The target is a NinX family phage protein from Serratia, possibly a single domain of it: MVINTKCLAGKALNWAVAKALDIDMFINPFNEVMEKQPEHGPVRFEPSTNWGQCGPLIEQFEISLQPPTTRHLNFGRGRGRWEKIEHWTAIVPIQHTNQNDLKSIGELEIPNIGRATGPTPLIAICRAVVDAKLGESVTAPNDLLEAWWASVFNNGDIE

The starting binder is an antibody Fv, with heavy (HC) and light (LC) variable domains: VH: EVQLVESGGGLVQPGGSLRLSCAASGFSVRKRAIHWVRQAPGKGLEWVASISARYGVTSYADSVKGRFTISADTSKNTAYLQMNSLRAEDTAVYYCARMRVGGYYYSGSEDYRDYWGQGTLVTVSS VL: DIQMTQSPSSLSASVGDRVTITCRASQSVRNYLAWYQQKPGKAPKLLIYSASNLASGVPSRFSGSRSGTDFTLTISSLQPEDFATYYCQQTRFPPITFGQGTKVEIK

The two are predicted to dock like this:
Amino acid sequence: MVINTKCLAGKALNWAVAKALDIDMFINPFNEVMEKQPEHGPVRFEPSTNWGQCGPLIEQFEISLQPPTTRHLNFGRGRGRWEKIEHWTAIVPIQHTNQNDLKSIGELEIPNIGRATGPTPLIAICRAVVDAKLGESVTAPNDLLEAWWASVFNNGDIE
Amino acid sequence: EVQLVESGGGLVQPGGSLRLSCAASGFSVRKRAIHWVRQAPGKGLEWVASISARYGVTSYADSVKGRFTISADTSKNTAYLQMNSLRAEDTAVYYCARMRVGGYYYSGSEDYRDYWGQGTLVTVSS
Amino acid sequence: DIQMTQSPSSLSASVGDRVTITCRASQSVRNYLAWYQQKPGKAPKLLIYSASNLASGVPSRFSGSRSGTDFTLTISSLQPEDFATYYCQQTRFPPITFGQGTKVEIK
């Protein structure tokens, strides 16, 4: 089953990040993504909610992160309105190790290979990494798809 | 008290556009998904689209993909259905609803219910 | 997509009759199946969720059951207010799909 990368969340997003990073992983009976460790037992891989796992991705992919903002749109005729942007934006720039590539891009704008938005910075970062590495969609196992559907569209019913 | 109120229906020509609103009260659209379900005159129920504003996730029926856009404005506690390139087969009463999907557990309660608005009629006719 | 095949498409019954409506899923929906009642000009009303659980405020004459991909709504003793159209709904996977409906009419 195919899920658009911009729609990934929860366990399906964690799985997609593990796939994008080529992590040696398996899915446990609770549909959690488990990263295998060479000298230790497997650990839960959940970068979409765990800053310890998400944070290193910022440096690894040189993430540009933009927070939600409130801005005033000026229409010029003494009129304006306030606009609220309620999402985070994460950008994976093209990594340049070639001096000529850096020079040709200049200072005005950095091309990117992944861009995504999300309600949290972790979700935005994870989606941007998946977009950069796997593209606009992923094919997820059926159990993760079912869990994704239920968790995303039932959230807020938790007591 | 949980309530959902649809508005914005009306008569429109084929190829036209309408925006439906689903004003919610008694809960936050940031915390609960909103679904649109339509029913053509004398016909059955057809799911149209869903939004989870918390995750920024939308899902659409194949019959409306590319033409309809579901959105939410959490500051107004309102969901929207922007309908473009309307066709005669889009003629229906449009309901918005809050409902459970898939496997959701909460302990002990036998008092589950969903919530539906009373619907708004969209007529696509020359 | 999961097809929900509902049977019969209509039936006639008298007050006090036992009525059985069936719904078959084209693939497993587990127990993520609901039954709705709808009267003309009204929104659907939830009767049964999770295949067999009564929704809040629904009379105990309504019951739901599952056998594999086959689901049954039973009204043990039909009342005058039960003449309506009934729909099954699966919510395991998108798209959410409904049966085509069963109209229960007075004989």

The site centres on a target helix carrying Glu146, Trp149, Val152 and Phe153, and on the loop after it, which includes Asn155 and Asp157. The LC meets the Glu146 end, the HC covers Phe153 and the loop, and both reach Trp149. Antibody residues are marked HC or LC and numbered sequentially along each chain; unmarked residues are the target's. All structures and outcomes here are computed, by predicting each complex and scoring its interface, and none is measured. The starting design serves as the current lead until a candidate beats it.

With arginine in place of LC Pro94, the first candidate is much less likely to bind, by the model. The proline, in CDR-L3, rests against Trp149, whereas the arginine version cannot be placed on the target with confidence. A long, charged side chain may be a poor substitute for a compact ring beside tryptophan, but there are no reliable new contacts to check. Proline stays.

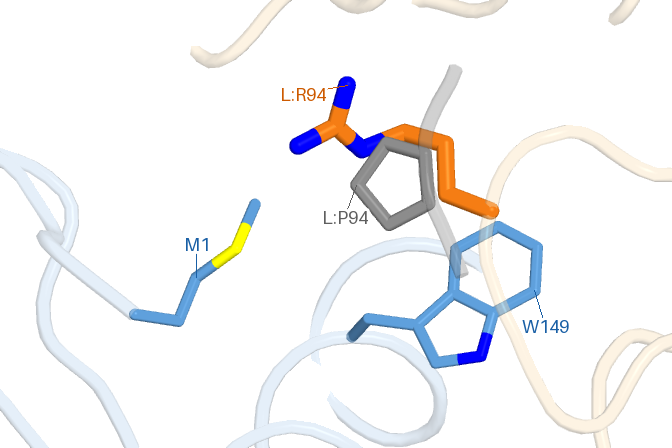
Arginine in place of LC Pro94 near Met1 and Trp149, with the old side chain gray, the new one orange and target residues blue. Dashes in these pictures mark polar contacts in a single prediction; the text counts only contacts that most of the models share.

Serine in place of HC Tyr104 leaves computed binding about the same. This CDR-H3 tyrosine lies against Asp157, while the shorter serine makes no lasting contact. A backbone hydrogen bond between HC Lys31 and Gly156 also disappears. Neither loss seems costly, but the current lead stands.

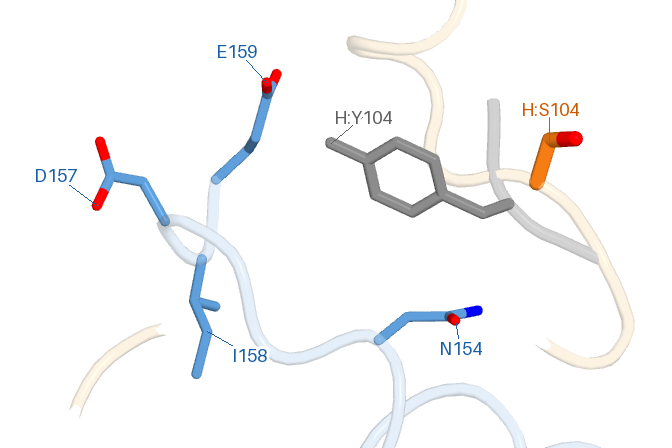
Serine in place of HC Tyr104, shown with Asn154, Asp157, Ile158 and Glu159.

Leucine in place of HC Tyr104 is on a par with the current lead by the score. It too gives up the contact with Asp157. Since a small polar residue and a larger nonpolar one both serve, the ring probably contributes little here. The mutation is not kept.

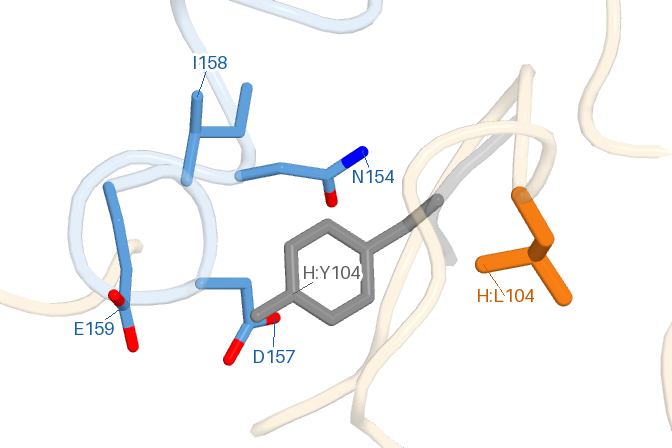
Leucine in place of HC Tyr104, beside Asn154 and Asp157 to Glu159.

A candidate with isoleucine in place of HC Gly56 is expected to be a stronger binder. The glycine, in CDR-H2, only grazes Lys6, but isoleucine reaches His87, Gly118 and Pro119. Its branched hydrocarbon side chain probably covers surface that glycine leaves open. Elsewhere, HC Arg100 gains a salt bridge to Asp157 and LC Phe93 meets Asn142, so some benefit may be indirect. This becomes the current lead.

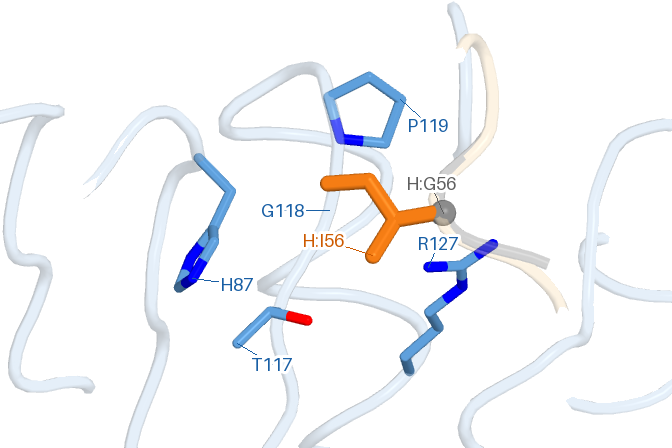
Isoleucine in place of HC Gly56, with His87, Thr117, Gly118, Pro119 and Arg127.

With leucine in place of LC Pro94, computed binding goes down sharply. The proline's contact with Trp149 again gives way to a complex too uncertain to interpret. Leucine is uncharged, so charge cannot account for both results at this position. More likely, proline's small size or its restraint on the backbone shapes CDR-L3 to fit the tryptophan. Proline is retained.

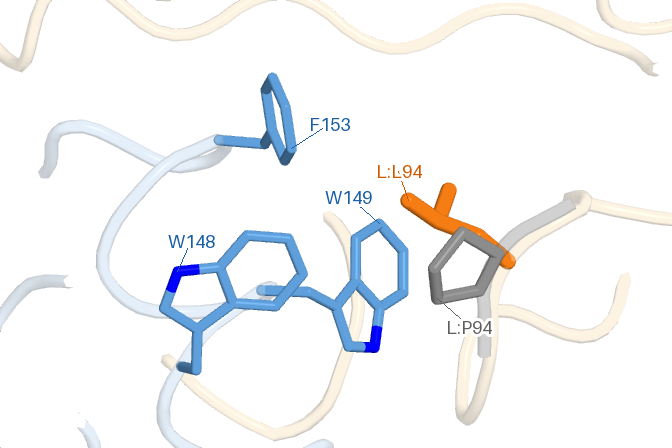
Leucine in place of LC Pro94, near Trp148, Trp149 and Phe153.

Lysine in place of LC Phe93 is inferior by the score. The phenylalanine spreads across Asn142, Leu145 and Glu146, while lysine merely brushes Glu146 and Trp149, forming no salt bridge despite the nearby acid. LC Arg30 and LC Tyr32 lose their packing against Glu146, and the HC Arg100 bridge to Asp157 goes too. A broad nonpolar ring seems to suit this helix face better than a flexible cation, and the mutation is dropped.

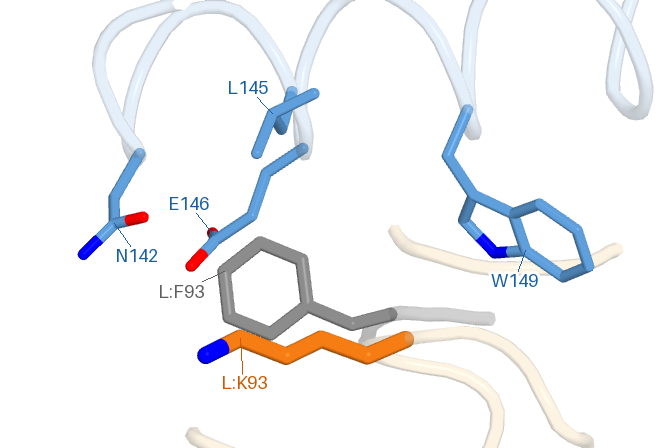
Lysine in place of LC Phe93, with Asn142, Leu145, Glu146 and Trp149.

Valine in place of HC Tyr55 gives what is expected to be a weaker binder. Both residues touch Ala9 and Val152 and hydrogen-bond to Arg127 through their backbone, so their own contacts do not explain the drop. Elsewhere, HC Arg54 gains a hydrogen bond to the Ser151 backbone, while HC Asp73 comes close to the like-charged Glu86. That repulsion, or the smaller surface of valine, may contribute. The current lead keeps its tyrosine.

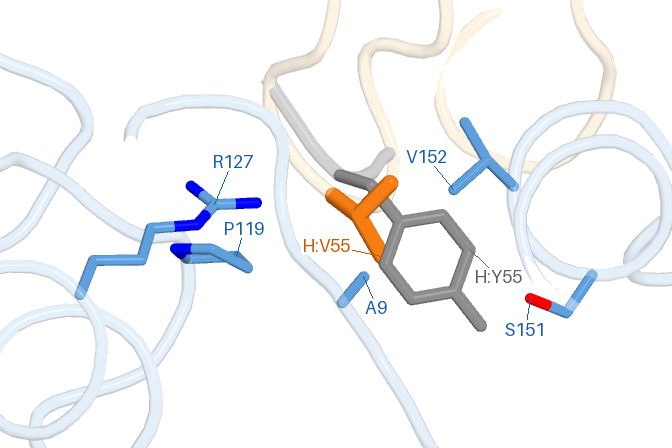
Valine in place of HC Tyr55, among Ala9, Pro119, Arg127, Ser151 and Val152.

The candidate with serine in place of HC Tyr106 is about as likely to bind as the current lead, by the model. Tyrosine leans on Asp157, and serine has no consistent partner. As at HC position 104, a ring against this acidic loop appears dispensable. The mutation is set aside.

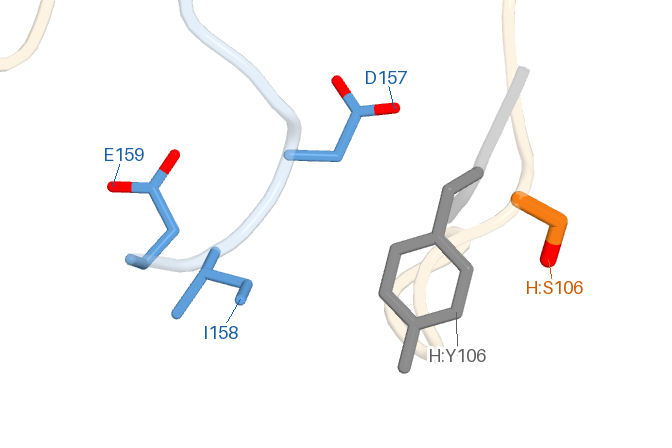
Serine in place of HC Tyr106, next to Asp157, Ile158 and Glu159.

With isoleucine in place of HC Ser59, computed binding goes up. Serine, in CDR-H2, scarcely reaches Trp149 and Phe153, whereas isoleucine sits against both. These aromatic residues lie one helical turn apart and form a continuous nonpolar patch, which a larger hydrocarbon side chain can plausibly shield from water better than a small hydroxyl. The mutation joins HC Ile56 in the current lead.

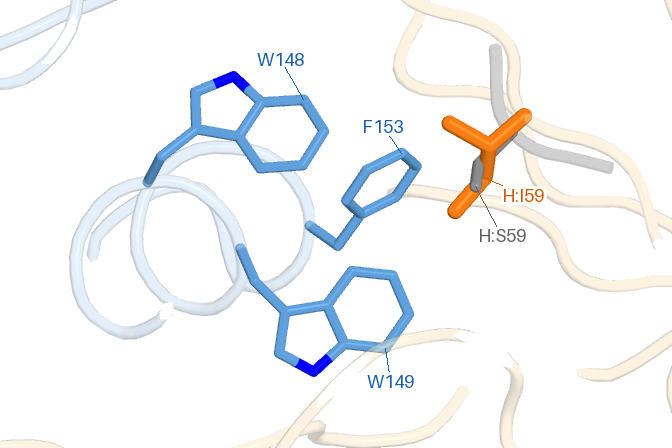
Isoleucine in place of HC Ser59, shown with Trp148, Trp149 and Phe153.

Proline in place of HC Ser52 is far inferior by the score. Serine touches Val152 and Phe153 and hydrogen-bonds to the Val152 backbone. Proline keeps the packing but has no hydrogen to donate, and the bond is lost. Contacts from HC His35 to Phe153, HC Arg54 to Asn155 and HC Val57 to Val152 also vanish, suggesting that the rigid ring unsettles CDR-H2 and its surroundings. Serine stays.

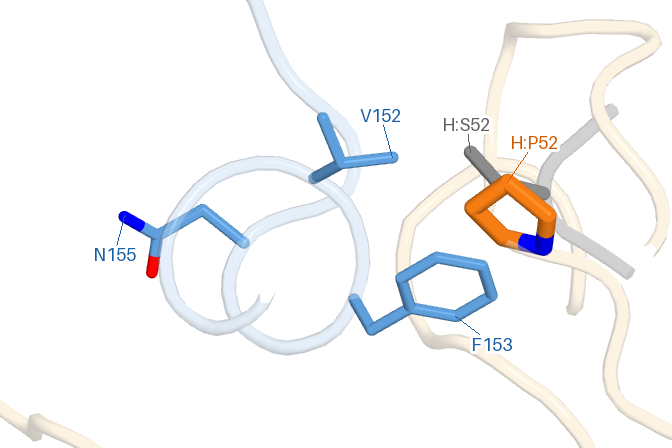
Proline in place of HC Ser52, beside Val152, Phe153 and Asn155.

Serine in place of HC Tyr105 makes no real difference to computed binding. Neither residue holds a contact with the target, so this CDR-H3 position seems to lie outside the interface. HC Arg54 trades its packing on Asn155 for a salt bridge to Asp157, with no evident net gain. The current lead is unchanged.

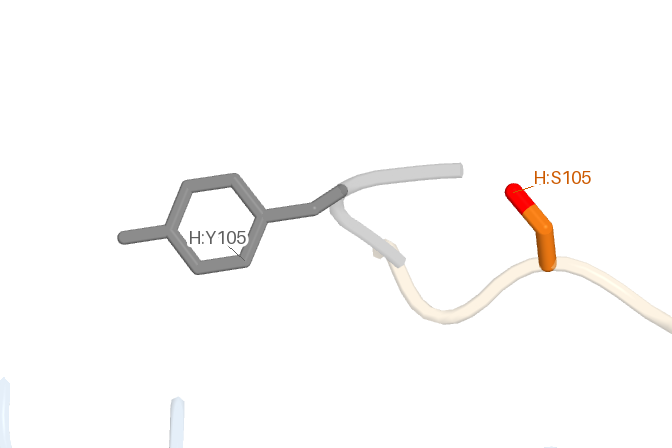
Serine in place of HC Tyr105, with the old binder laid onto the new pose and no target residue near enough to draw.

Lysine in place of LC Arg30 is expected to bind about equally well. The arginine, in CDR-L1, forms salt bridges to Asp143 and Glu146. Lysine keeps only the bridge and packing with Glu146, and HC Arg54 loses touch with Asn155. One positive charge paired with Glu146 may be enough here, although the arginine is carried forward.

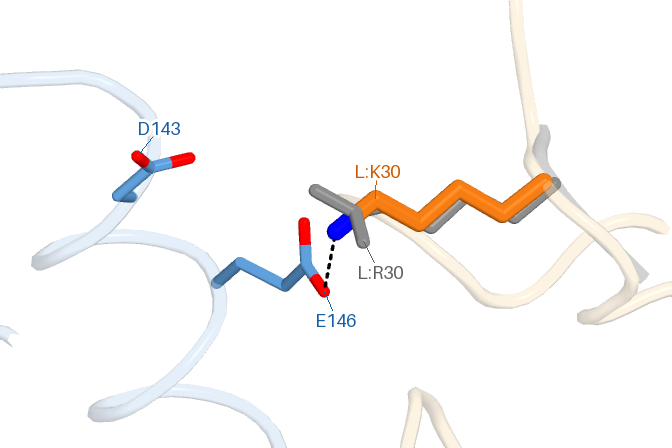
Lysine in place of LC Arg30, shown with Asp143 and Glu146.

Histidine in place of HC Arg54 is superior by the score. Both residues lie against Asn155, but histidine lacks the arginine's hydrogen bond to that residue's backbone. HC Ile56 shifts from Pro119 to Thr117, and LC Pro94 picks up Met1. The compact ring may let the antibody settle more snugly, though the contacts offer no clear explanation. The current lead now carries this mutation along with both isoleucines.

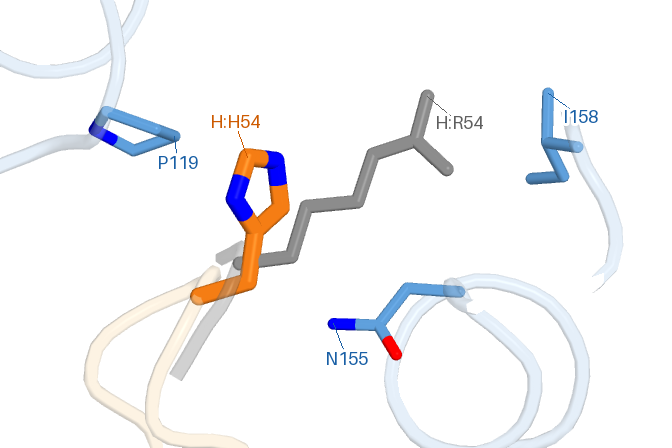
Histidine in place of HC Arg54, near Pro119, Asn155 and Ile158.

Serine in place of HC Tyr106, tried on this updated lead, leaves computed binding essentially level. The tyrosine now only skims Glu159, and serine makes no persistent contact. The position thus appears tolerant in both backgrounds, and tyrosine remains.

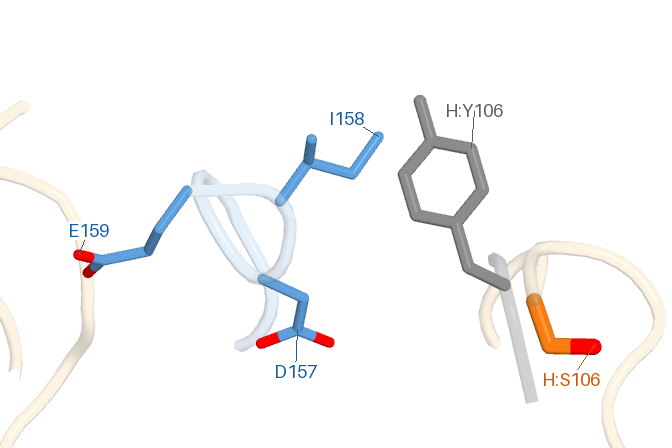
Serine in place of HC Tyr106 in the updated lead, with Asp157, Ile158 and Glu159.

With phenylalanine in place of HC Ser50, the candidate is less likely to bind, by the model. Serine, in CDR-H2, touches only Phe153, while the ring reaches Trp149 and Val152 as well. HC Val101 and LC Ile96 gain contact with Phe153, and LC Tyr32 with Glu146. However, HC Ala33 loses Phe153, and HC Ser52 loses both its packing and its hydrogen bond with Val152. The ring probably crowds an already filled space, so extra contacts come at the expense of more useful ones. It is not adopted.

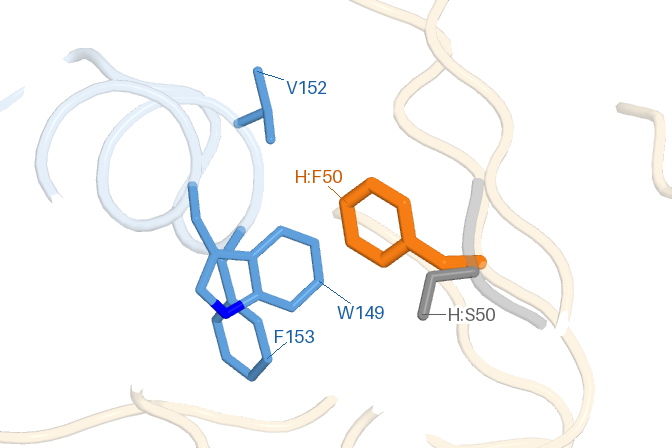
Phenylalanine in place of HC Ser50, with Trp149, Val152 and Phe153.

The best design overall has histidine in place of HC Arg54, isoleucine in place of HC Gly56 and isoleucine in place of HC Ser59. Its interface is modelled with confidence, and it is expected to be a much stronger binder than the starting design: VH: EVQLVESGGGLVQPGGSLRLSCAASGFSVRKRAIHWVRQAPGKGLEWVASISAHYIVTIYADSVKGRFTISADTSKNTAYLQMNSLRAEDTAVYYCARMRVGGYYYSGSEDYRDYWGQGTLVTVSS VL: DIQMTQSPSSLSASVGDRVTITCRASQSVRNYLAWYQQKPGKAPKLLIYSASNLASGVPSRFSGSRSGTDFTLTISSLQPEDFATYYCQQTRFPPITFGQGTKVEIK

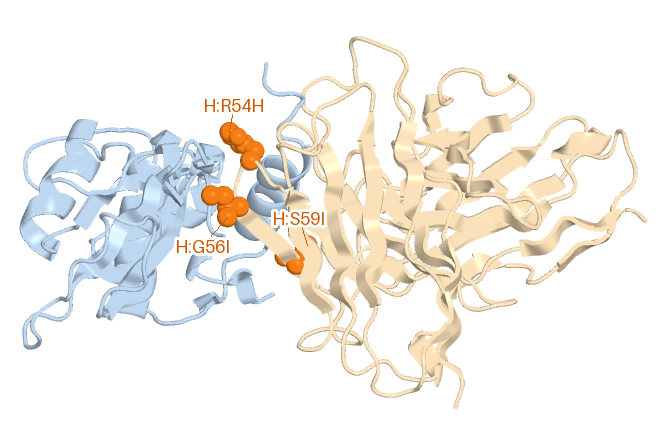
The final complex, with the target pale blue, the binder pale orange and side chains that differ from the start as orange spheres.

The predictions favor a binder that encloses Trp149, Val152 and Phe153 with well-fitted side chains: proline at LC 94, isoleucine at HC 59, a small residue at HC 50, and serine at HC 52 to hydrogen-bond with the Val152 backbone. Around that core they favor rings at LC 93 and HC 55, isoleucine at HC 56 reaching toward His87 and Gly118, and histidine at HC 54 beside Asn155. Positive side chains meet the acidic edges, with arginine or lysine serving at LC 30 opposite Glu146, and HC Arg32 and HC Arg100 pairing with Asp157. The tyrosines at HC 104 to 106 seem individually dispensable. The changes to avoid, by these predictions, are replacing LC Pro94 with a longer side chain, trading the rings at LC 93 and HC 55 for lysine and valine respectively, adding bulk at HC 50, and breaking the hydrogen bond from HC Ser52.